# Minibinder design against a mycobacterial ESAT-6-like protein

The target is an ESAT-6-like protein from Mycobacteriaceae.

Target sequence: MSSEGLRVTSERLTATASFADQVADELVNEYQRLADDVIELLDGRWTGAAADACRSAWEEWTEGFRLVVRGLHDEATAMEVSASKYDSADEQGASTIQGSTSTL

Starting binder: DDYIEEVEENKKKAKKPIKKFKKPGDKFKKTLKEAKKDAKDEEDDSDSDDDEDEDEEPLEALDKMIYHTKKLRKRIEQAYDAAQEQFKILLKQ

This is the structural model for those sequences.
Amino acid sequence: MSSEGLRVTSERLTATASFADQVADELVNEYQRLADDVIELLDGRWTGAAADACRSAWEEWTEGFRLVVRGLHDEATAMEVSASKYDSADEQGASTIQGSTSTL
Amino acid sequence: DDYIEEVEENKKKAKKPIKKFKKPGDKFKKTLKEAKKDAKDEEDDSDSDDDEDEDEEPLEALDKMIYHTKKLRKRIEQAYDAAQEQFKILLKQ
Repeated sequence: MSSEGLRVTSERLTATASFADQVADELVNEYQRLADDVIELLDGRWTGAAADACRSAWEEWTEGFRLVVRGLHDEATAMEVSASKYDSADEQGASTIQGSTSTL
Repeated sequence: DDYIEEVEENKKKAKKPIKKFKKPGDKFKKTLKEAKKDAKDEEDDSDSDDDEDEDEEPLEALDKMIYHTKKLRKRIEQAYDAAQEQFKILLKQ
């Protein structure tokens, strides 16, 4: 793999990570707007078994949404870590010094 | 290669969050629709020509909630799928 191929891969990984983080942020903002409406509907006007079922389903949906957002951020972080490794490999390619990790 | 296998495993893990999102979203939409149906059945039983707008507020709020729930669910699924497609492209080059 050429040094140019490593740089292009690193740039694409970084761009994709940034895109995923921005998508997650936009989704959080839109979900919060719906959440405000749901809370207003359920907060004091609607009681009983049907309201309890609706609250329960909403809480489950919110947990699922949080997992989607975390998944996007986790994948973006993994891509940024990979990009950093490609950047380090590219820098090392012009040196005779063998880069060894000191992590043990 | 180990990091390729790790990316493939992360891709498989990414499918679980979207499944855990879809089911509860369907349940929530269903509870709203049933609440609307109950309110509408009560309204249909009332044969009144001179309805006040106060009864319209709960039905309109439920309609708006159902619409926004459907729209947001679809947008989140599409955005998640788009992000996964970009990750998939990087996996293959």

All structures and effects described here are predictions from a structural model and remain unverified by experiment.

Step 1. In the binder's first helix, proline 24 to lysine is paired with threonine 31 to glycine. Pro24 rests on target Glu60 and Trp61, and Thr31 on target Ala53 and Cys54. The variant is predicted to bind worse than the starting design, which remains the current lead. Lys24 adds a salt bridge to target Glu60, but Gly31 loses contact and may loosen the helix.

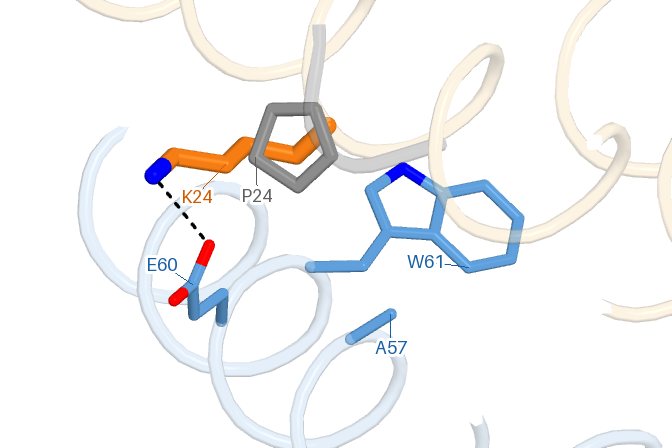
Proline 24 to lysine near target Glu60 and Trp61, with the old side chain gray, the new one orange and target residues blue. Dashes in these pictures mark polar contacts in a single prediction; the discussion ignores those that don't recur across predictions.

Step 2. Tyrosine 3 to methionine accompanies methionine 65 to glutamate, in the second helix. Tyr3 grazes target Tyr86, while Met65 lies against target Asp37, Val38 and Leu41. This variant is expected to bind worse and is dropped. Met3 reaches target Leu13, but Glu65 puts a negative charge beside target Asp37, a likely source of repulsion.

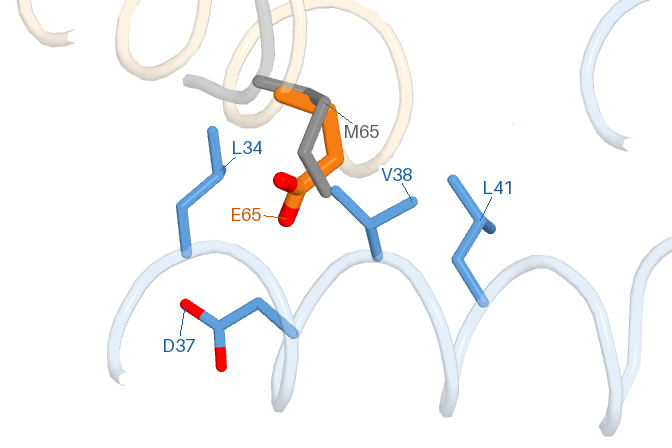
Methionine 65 to glutamate, with target Leu34, Asp37, Val38 and Leu41.

Step 3. The substitutions are asparagine 10 to histidine and phenylalanine 28 to tyrosine. Asn10 skims target Ala78; Phe28 nestles among target Val38, Cys54, Ala57, Trp58 and Trp61. The pair greatly weakens predicted binding. No reliable complex emerges, so there are no contacts to interpret, though a hydroxyl may suit that nonpolar pocket poorly.

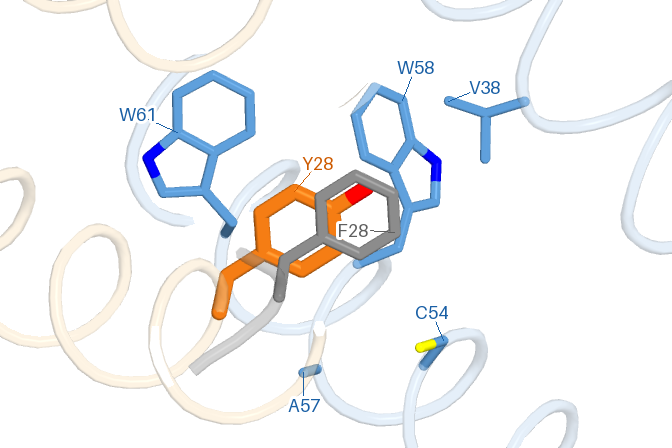
Phenylalanine 28 to tyrosine, with target Val38, Cys54, Ala57, Trp58 and Trp61.

Step 4. Phenylalanine 21 to tryptophan comes with glutamine 84 to asparagine. Phe21 contacts target Trp61, Gly64, Phe65 and Val68, and Gln84 hydrogen-bonds to target Glu75. Under these substitutions, predicted affinity falls steeply. The binder's placement is again uncertain; the larger ring might not fit, or the shorter amide might not reach.

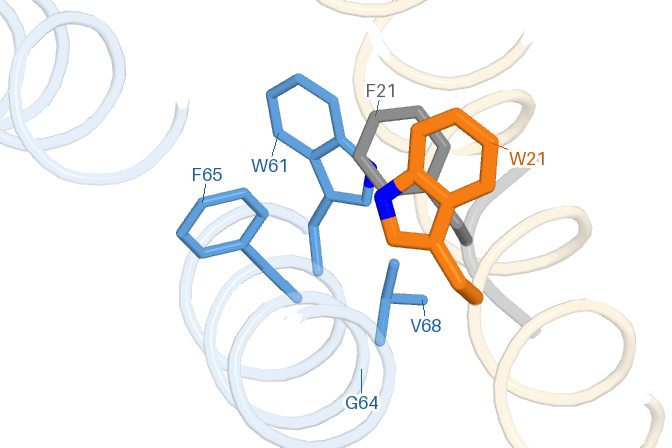
Phenylalanine 21 to tryptophan, with target Trp61, Gly64, Phe65 and Val68.

Step 5. Proline 24 to leucine joins leucine 72 to isoleucine. Pro24 touches target Glu60 and Trp61, and binder Leu72 touches target Glu30, Tyr31 and Leu34. The model places this variant far above the current lead, and both substitutions carry forward. Leu24 keeps the same partners, while Ile72 meets target Leu27, Glu30, Trp61 and Phe65 in a shifted pose. Better nonpolar packing and a helix relieved of a proline could both contribute.

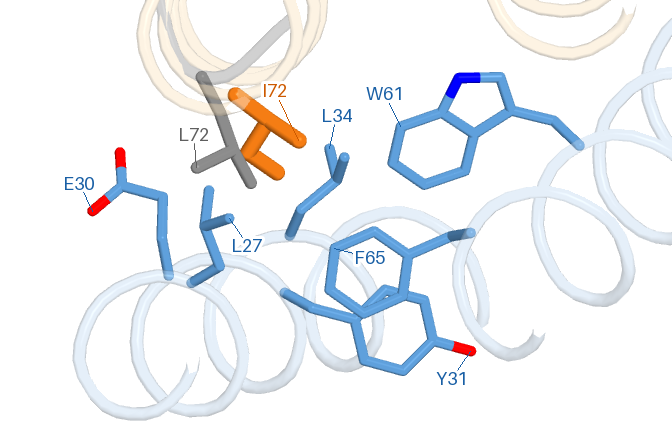
Leucine 72 to isoleucine, with the old binder laid onto the new pose, near target Leu27, Tyr31, Trp61 and Phe65.

Step 6. Phenylalanine 21 to isoleucine is combined with alanine 79 to proline. Phe21 covers target Trp61, Gly64, Phe65 and Val68; Ala79 sits against target Val23 and Leu72. In the model, the combination seems to hurt binding badly. Both new residues keep those partners, and Pro79 adds target Phe19 and Ala20, but a proline probably strains the second helix.

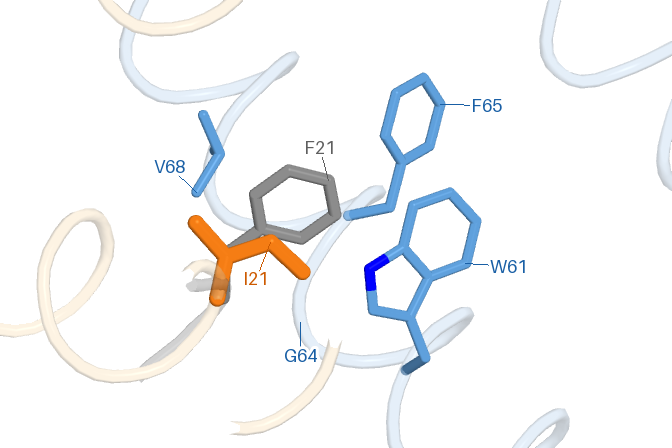
Phenylalanine 21 to isoleucine, with target Trp61, Gly64, Phe65 and Val68.

Step 7. This step tests phenylalanine 28 to methionine and tyrosine 80 to phenylalanine. Phe28 contacts target Cys54, Ala57 and Trp58, while Tyr80 hydrogen-bonds to the backbone of target Val68 and Leu72. Against the current lead, predicted binding is worse. Met28 stays in the pocket, but Phe80, lacking the hydroxyl, loses those bonds and most of its packing, which may explain the decline.

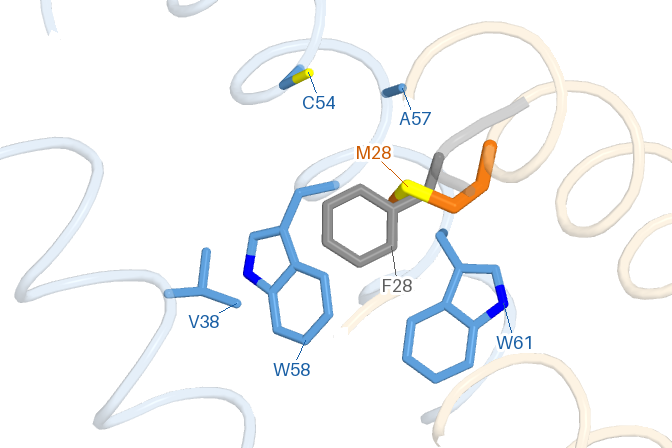
Phenylalanine 28 to methionine, with target Cys54, Ala57, Trp58 and Trp61.

Step 8. Threonine 69 to glutamine accompanies arginine 75 to phenylalanine. Thr69 touches target Trp61; Arg75 lies along target Val23 and Leu27 and forms a salt bridge with target Glu26. The variant is dropped, with much weaker predicted binding. Gln69 retains its contact, but Phe75 keeps only target Leu27, suggesting that the lost charge pair matters.

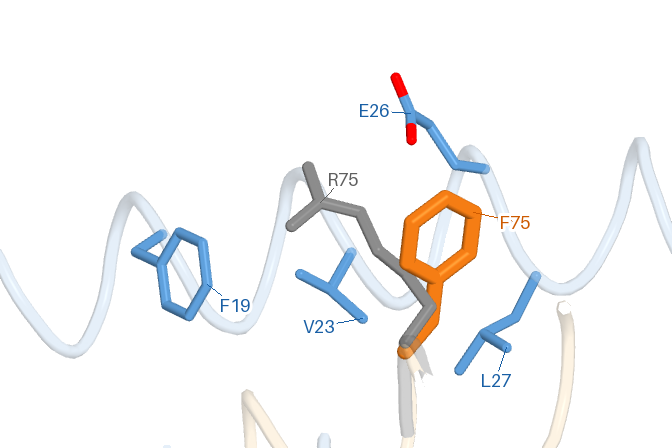
Arginine 75 to phenylalanine, with target Phe19, Val23, Glu26 and Leu27.

Step 9. Glutamine 78 to isoleucine is paired with tyrosine 80 to tryptophan. Gln78 brushes target Phe19, and Tyr80 bonds to the backbone of target Val68 and Leu72. Together they sharply weaken modelled binding. Ile78 finds no lasting partner, Trp80 makes only glancing contact, and the pose shifts. The indole apparently cannot replace tyrosine's hydrogen bonds.

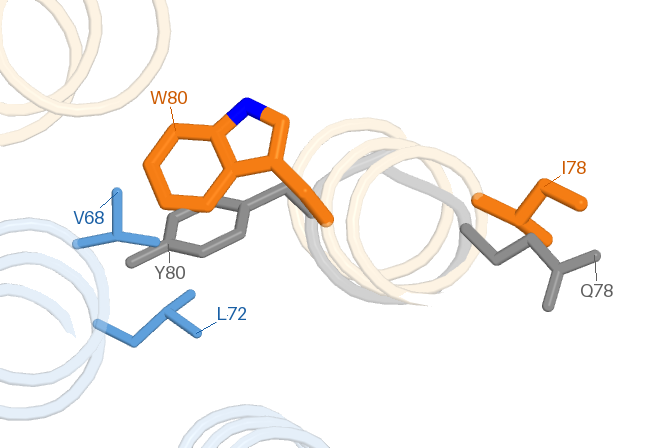
Tyrosine 80 to tryptophan and glutamine 78 to isoleucine, with the old binder laid onto the new pose, near target Val68 and Leu72.

Step 10. The first helix receives glycine 25 to serine and alanine 39 to isoleucine. Gly25 just reaches target Trp61, and Ala39 has no stable contact. Predicted affinity moves upward, and this variant becomes the current lead. Ser25 hydrogen-bonds to target Trp61, and Ile39 leans on Trp46 in a target loop. Either may help, as each engages a tryptophan its smaller predecessor scarcely used.

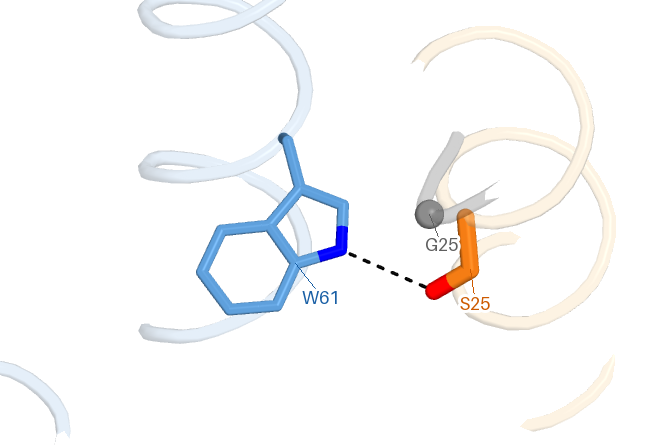
Glycine 25 to serine, beside target Trp61.

Step 11. Glutamate 6 to aspartate comes with methionine 65 to arginine. Glu6 forms a salt bridge with target Lys85, and Met65 contacts target Leu34 and Val38. The model ranks the variant far below the current lead. The shorter Asp6 loses the bridge. Arg65 also reaches target Asp37 and Leu41 but forms no salt bridge; as with glutamate, a charge may be unwelcome on this largely nonpolar patch.

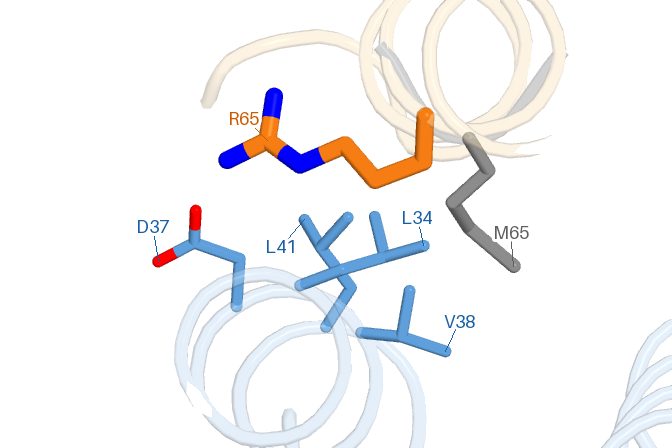
Methionine 65 to arginine, with target Leu34, Asp37, Val38 and Leu41.

Step 12. Phenylalanine 28 to tyrosine returns, now with leucine 62 to arginine. Phe28 contacts target Ala57, Trp58 and Trp61, and Leu62 rests on target Trp46. The pair looks harmful to predicted binding. Tyr28 keeps the same neighbors, while Arg62 loses contact. Lost packing on the tryptophan or a buried hydroxyl could be responsible.

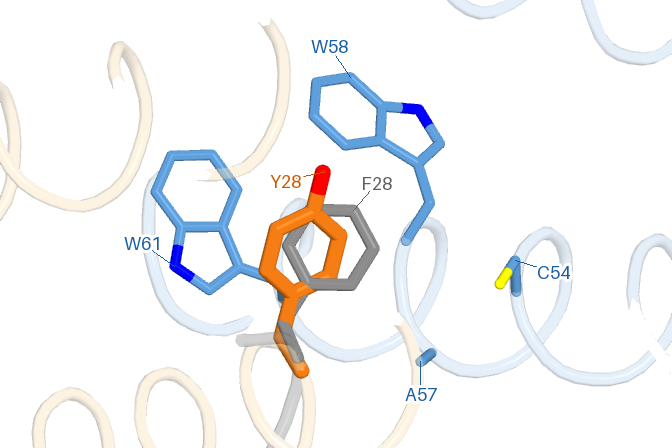
Phenylalanine 28 to tyrosine, with target Cys54, Ala57, Trp58 and Trp61.

Step 13. The substitutions are lysine 71 to asparagine and isoleucine 76 to arginine. Lys71 forms a salt bridge with target Glu30; Ile76 touches target Leu27 and Val68. Predicted binding is about equivalent, so the current lead stays. Asn71 hydrogen-bonds to target Glu30. Arg76 keeps the packing and bonds to target Glu75 and the Val68 backbone, which binder Tyr80 releases. Gains and losses plausibly cancel.

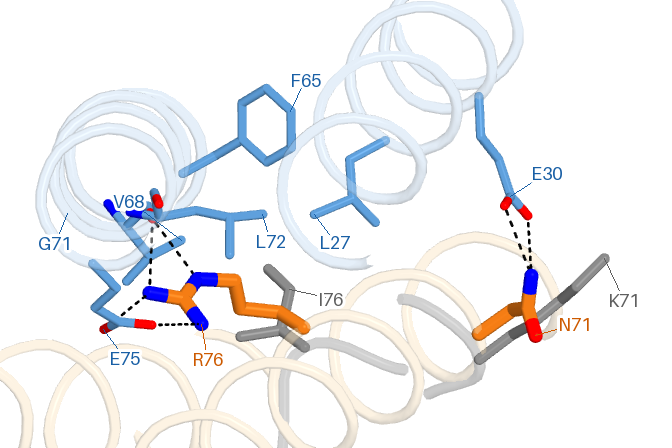
Isoleucine 76 to arginine and lysine 71 to asparagine, with target Leu27, Glu30, Val68 and Glu75.

Step 14. Tyrosine 80 to arginine joins glutamine 86 to aspartate. Tyr80 bonds to the backbone of target Val68 and Leu72, and Gln86 lies against target Arg12, Leu13, Thr16 and Met79. This variant is expected to bind far worse and is discarded. Arg80 loses contact, while Asp86 bonds to target Arg12 and Thr16 but leaves Leu13 and Met79. The new bonds evidently cannot offset the losses.

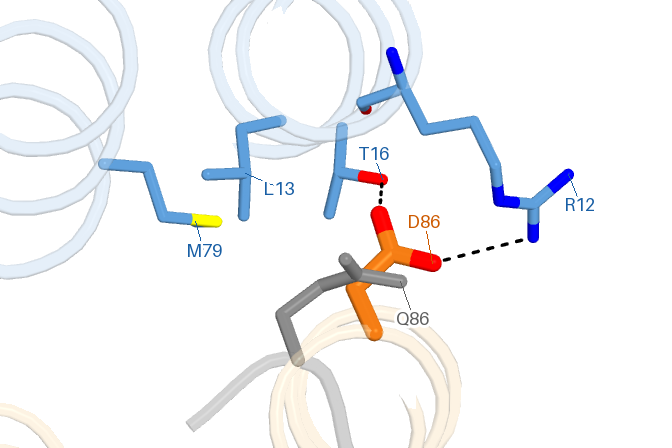
Glutamine 86 to aspartate, with target Arg12, Leu13, Thr16 and Met79.

Step 15. Phenylalanine 21 to isoleucine is tried with lysine 27 to proline. Phe21 covers target Trp61, Gly64, Phe65 and Val68, and Lys27 pairs with target Glu60. The substitutions weaken predicted binding. Ile21 misses target Phe65, Pro27 loses the salt bridge, and binder Ser25 loses its hydrogen bond. Since both Ile21 variants also introduce a proline, helix distortion may be the cause.

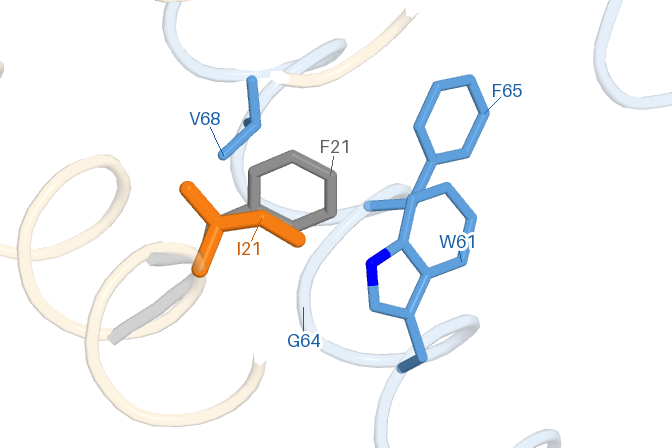
Phenylalanine 21 to isoleucine, with target Trp61, Gly64, Phe65 and Val68.

Step 16. Leucine 24 to phenylalanine accompanies aspartate 38 to alanine. Leu24 touches target Glu60 and Trp61, and Asp38 grazes target Ala50. Computed affinity hardly moves, and neither substitution is kept. Phe24 trades target Trp61 for Gly64, and Ala38 has no steady partner. Position 24 seems to accept either hydrophobic side chain.

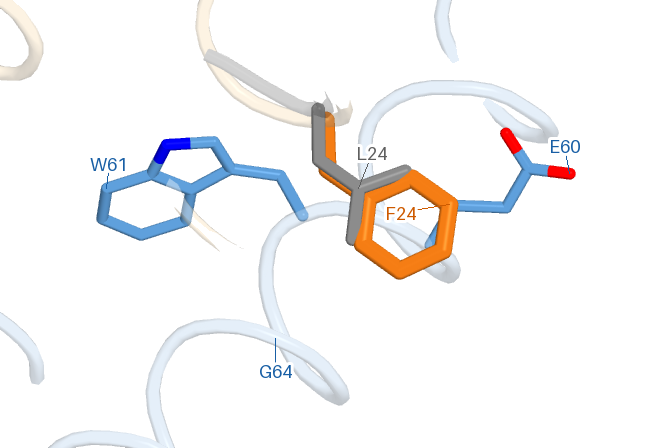
Leucine 24 to phenylalanine, with target Glu60, Trp61 and Gly64.

Step 17. Glutamate 6 to asparagine is combined with lysine 13 to arginine. Glu6 pairs with target Lys85, while Lys13 has no regular contact. The prediction puts this variant below the current lead. Arg13 reaches target Asp74, but Asn6 loses the salt bridge and binder Tyr80 loses its hydrogen bonds. As in step 11, glutamate's reach and charge may matter.

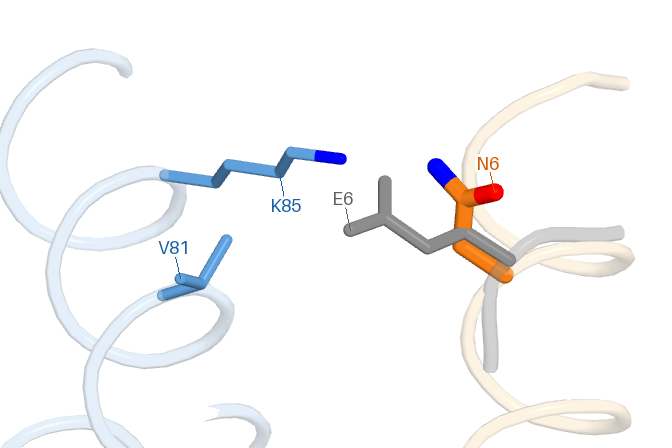
Glutamate 6 to asparagine, with target Val81 and Lys85.

Step 18. Tyrosine 3 to aspartate comes with lysine 20 to valine. Tyr3 contacts target Ser82, Lys85 and Tyr86, hydrogen-bonding to the last; Lys20 has no steady partner. The pair seems neutral for predicted binding and is not adopted. Val20 also stays clear of the target, while Asp3 forms a salt bridge with target Lys85, perhaps compensating for the lost ring.

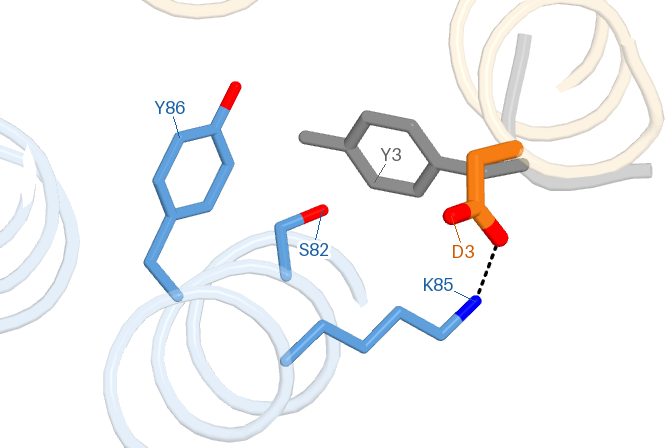
Tyrosine 3 to aspartate, with target Ser82, Lys85 and Tyr86.

The best design is the lead from step 10, carrying Leu24, Ser25, Ile39 and Ile72. It has a confidently modelled interface and is predicted to bind far better than the start.

Final binder: DDYIEEVEENKKKAKKPIKKFKKLSDKFKKTLKEAKKDIKDEEDDSDSDDDEDEDEEPLEALDKMIYHTKKIRKRIEQAYDAAQEQFKILLKQ

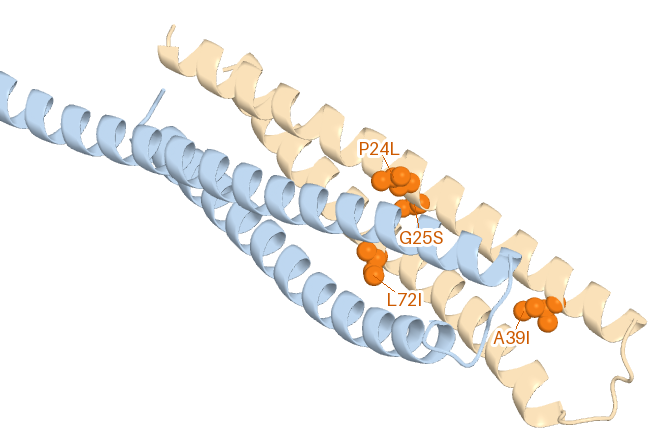
The final complex, with the target pale blue, the binder pale orange and side chains that differ from the start as orange spheres.

The substitutions all come in pairs, so preferences at single positions are inferences. The predictions favor a nonpolar core around target Trp61, built from binder Phe21, Phe28, Ile72 and leucine or phenylalanine at 24, with Ser25 adding a hydrogen bond. They also favor hydrophobic binder residues at 39 and 62 against target Trp46, and at 65 against target Leu34 and Val38.

Among polar contacts, the model prefers binder Tyr80 bonded to the target backbone and Gln86 lying across target Leu13 and Met79. Binder Glu6, Lys27 and Arg75 supply salt bridges to target Lys85, Glu60 and Glu26, respectively, while binder positions 3, 71 and 76 appear more tolerant. The predictions argue against new prolines or glycines in the helices, charges at binder positions 62 and 65, and replacing Phe21, Phe28 or Tyr80, even with another aromatic residue.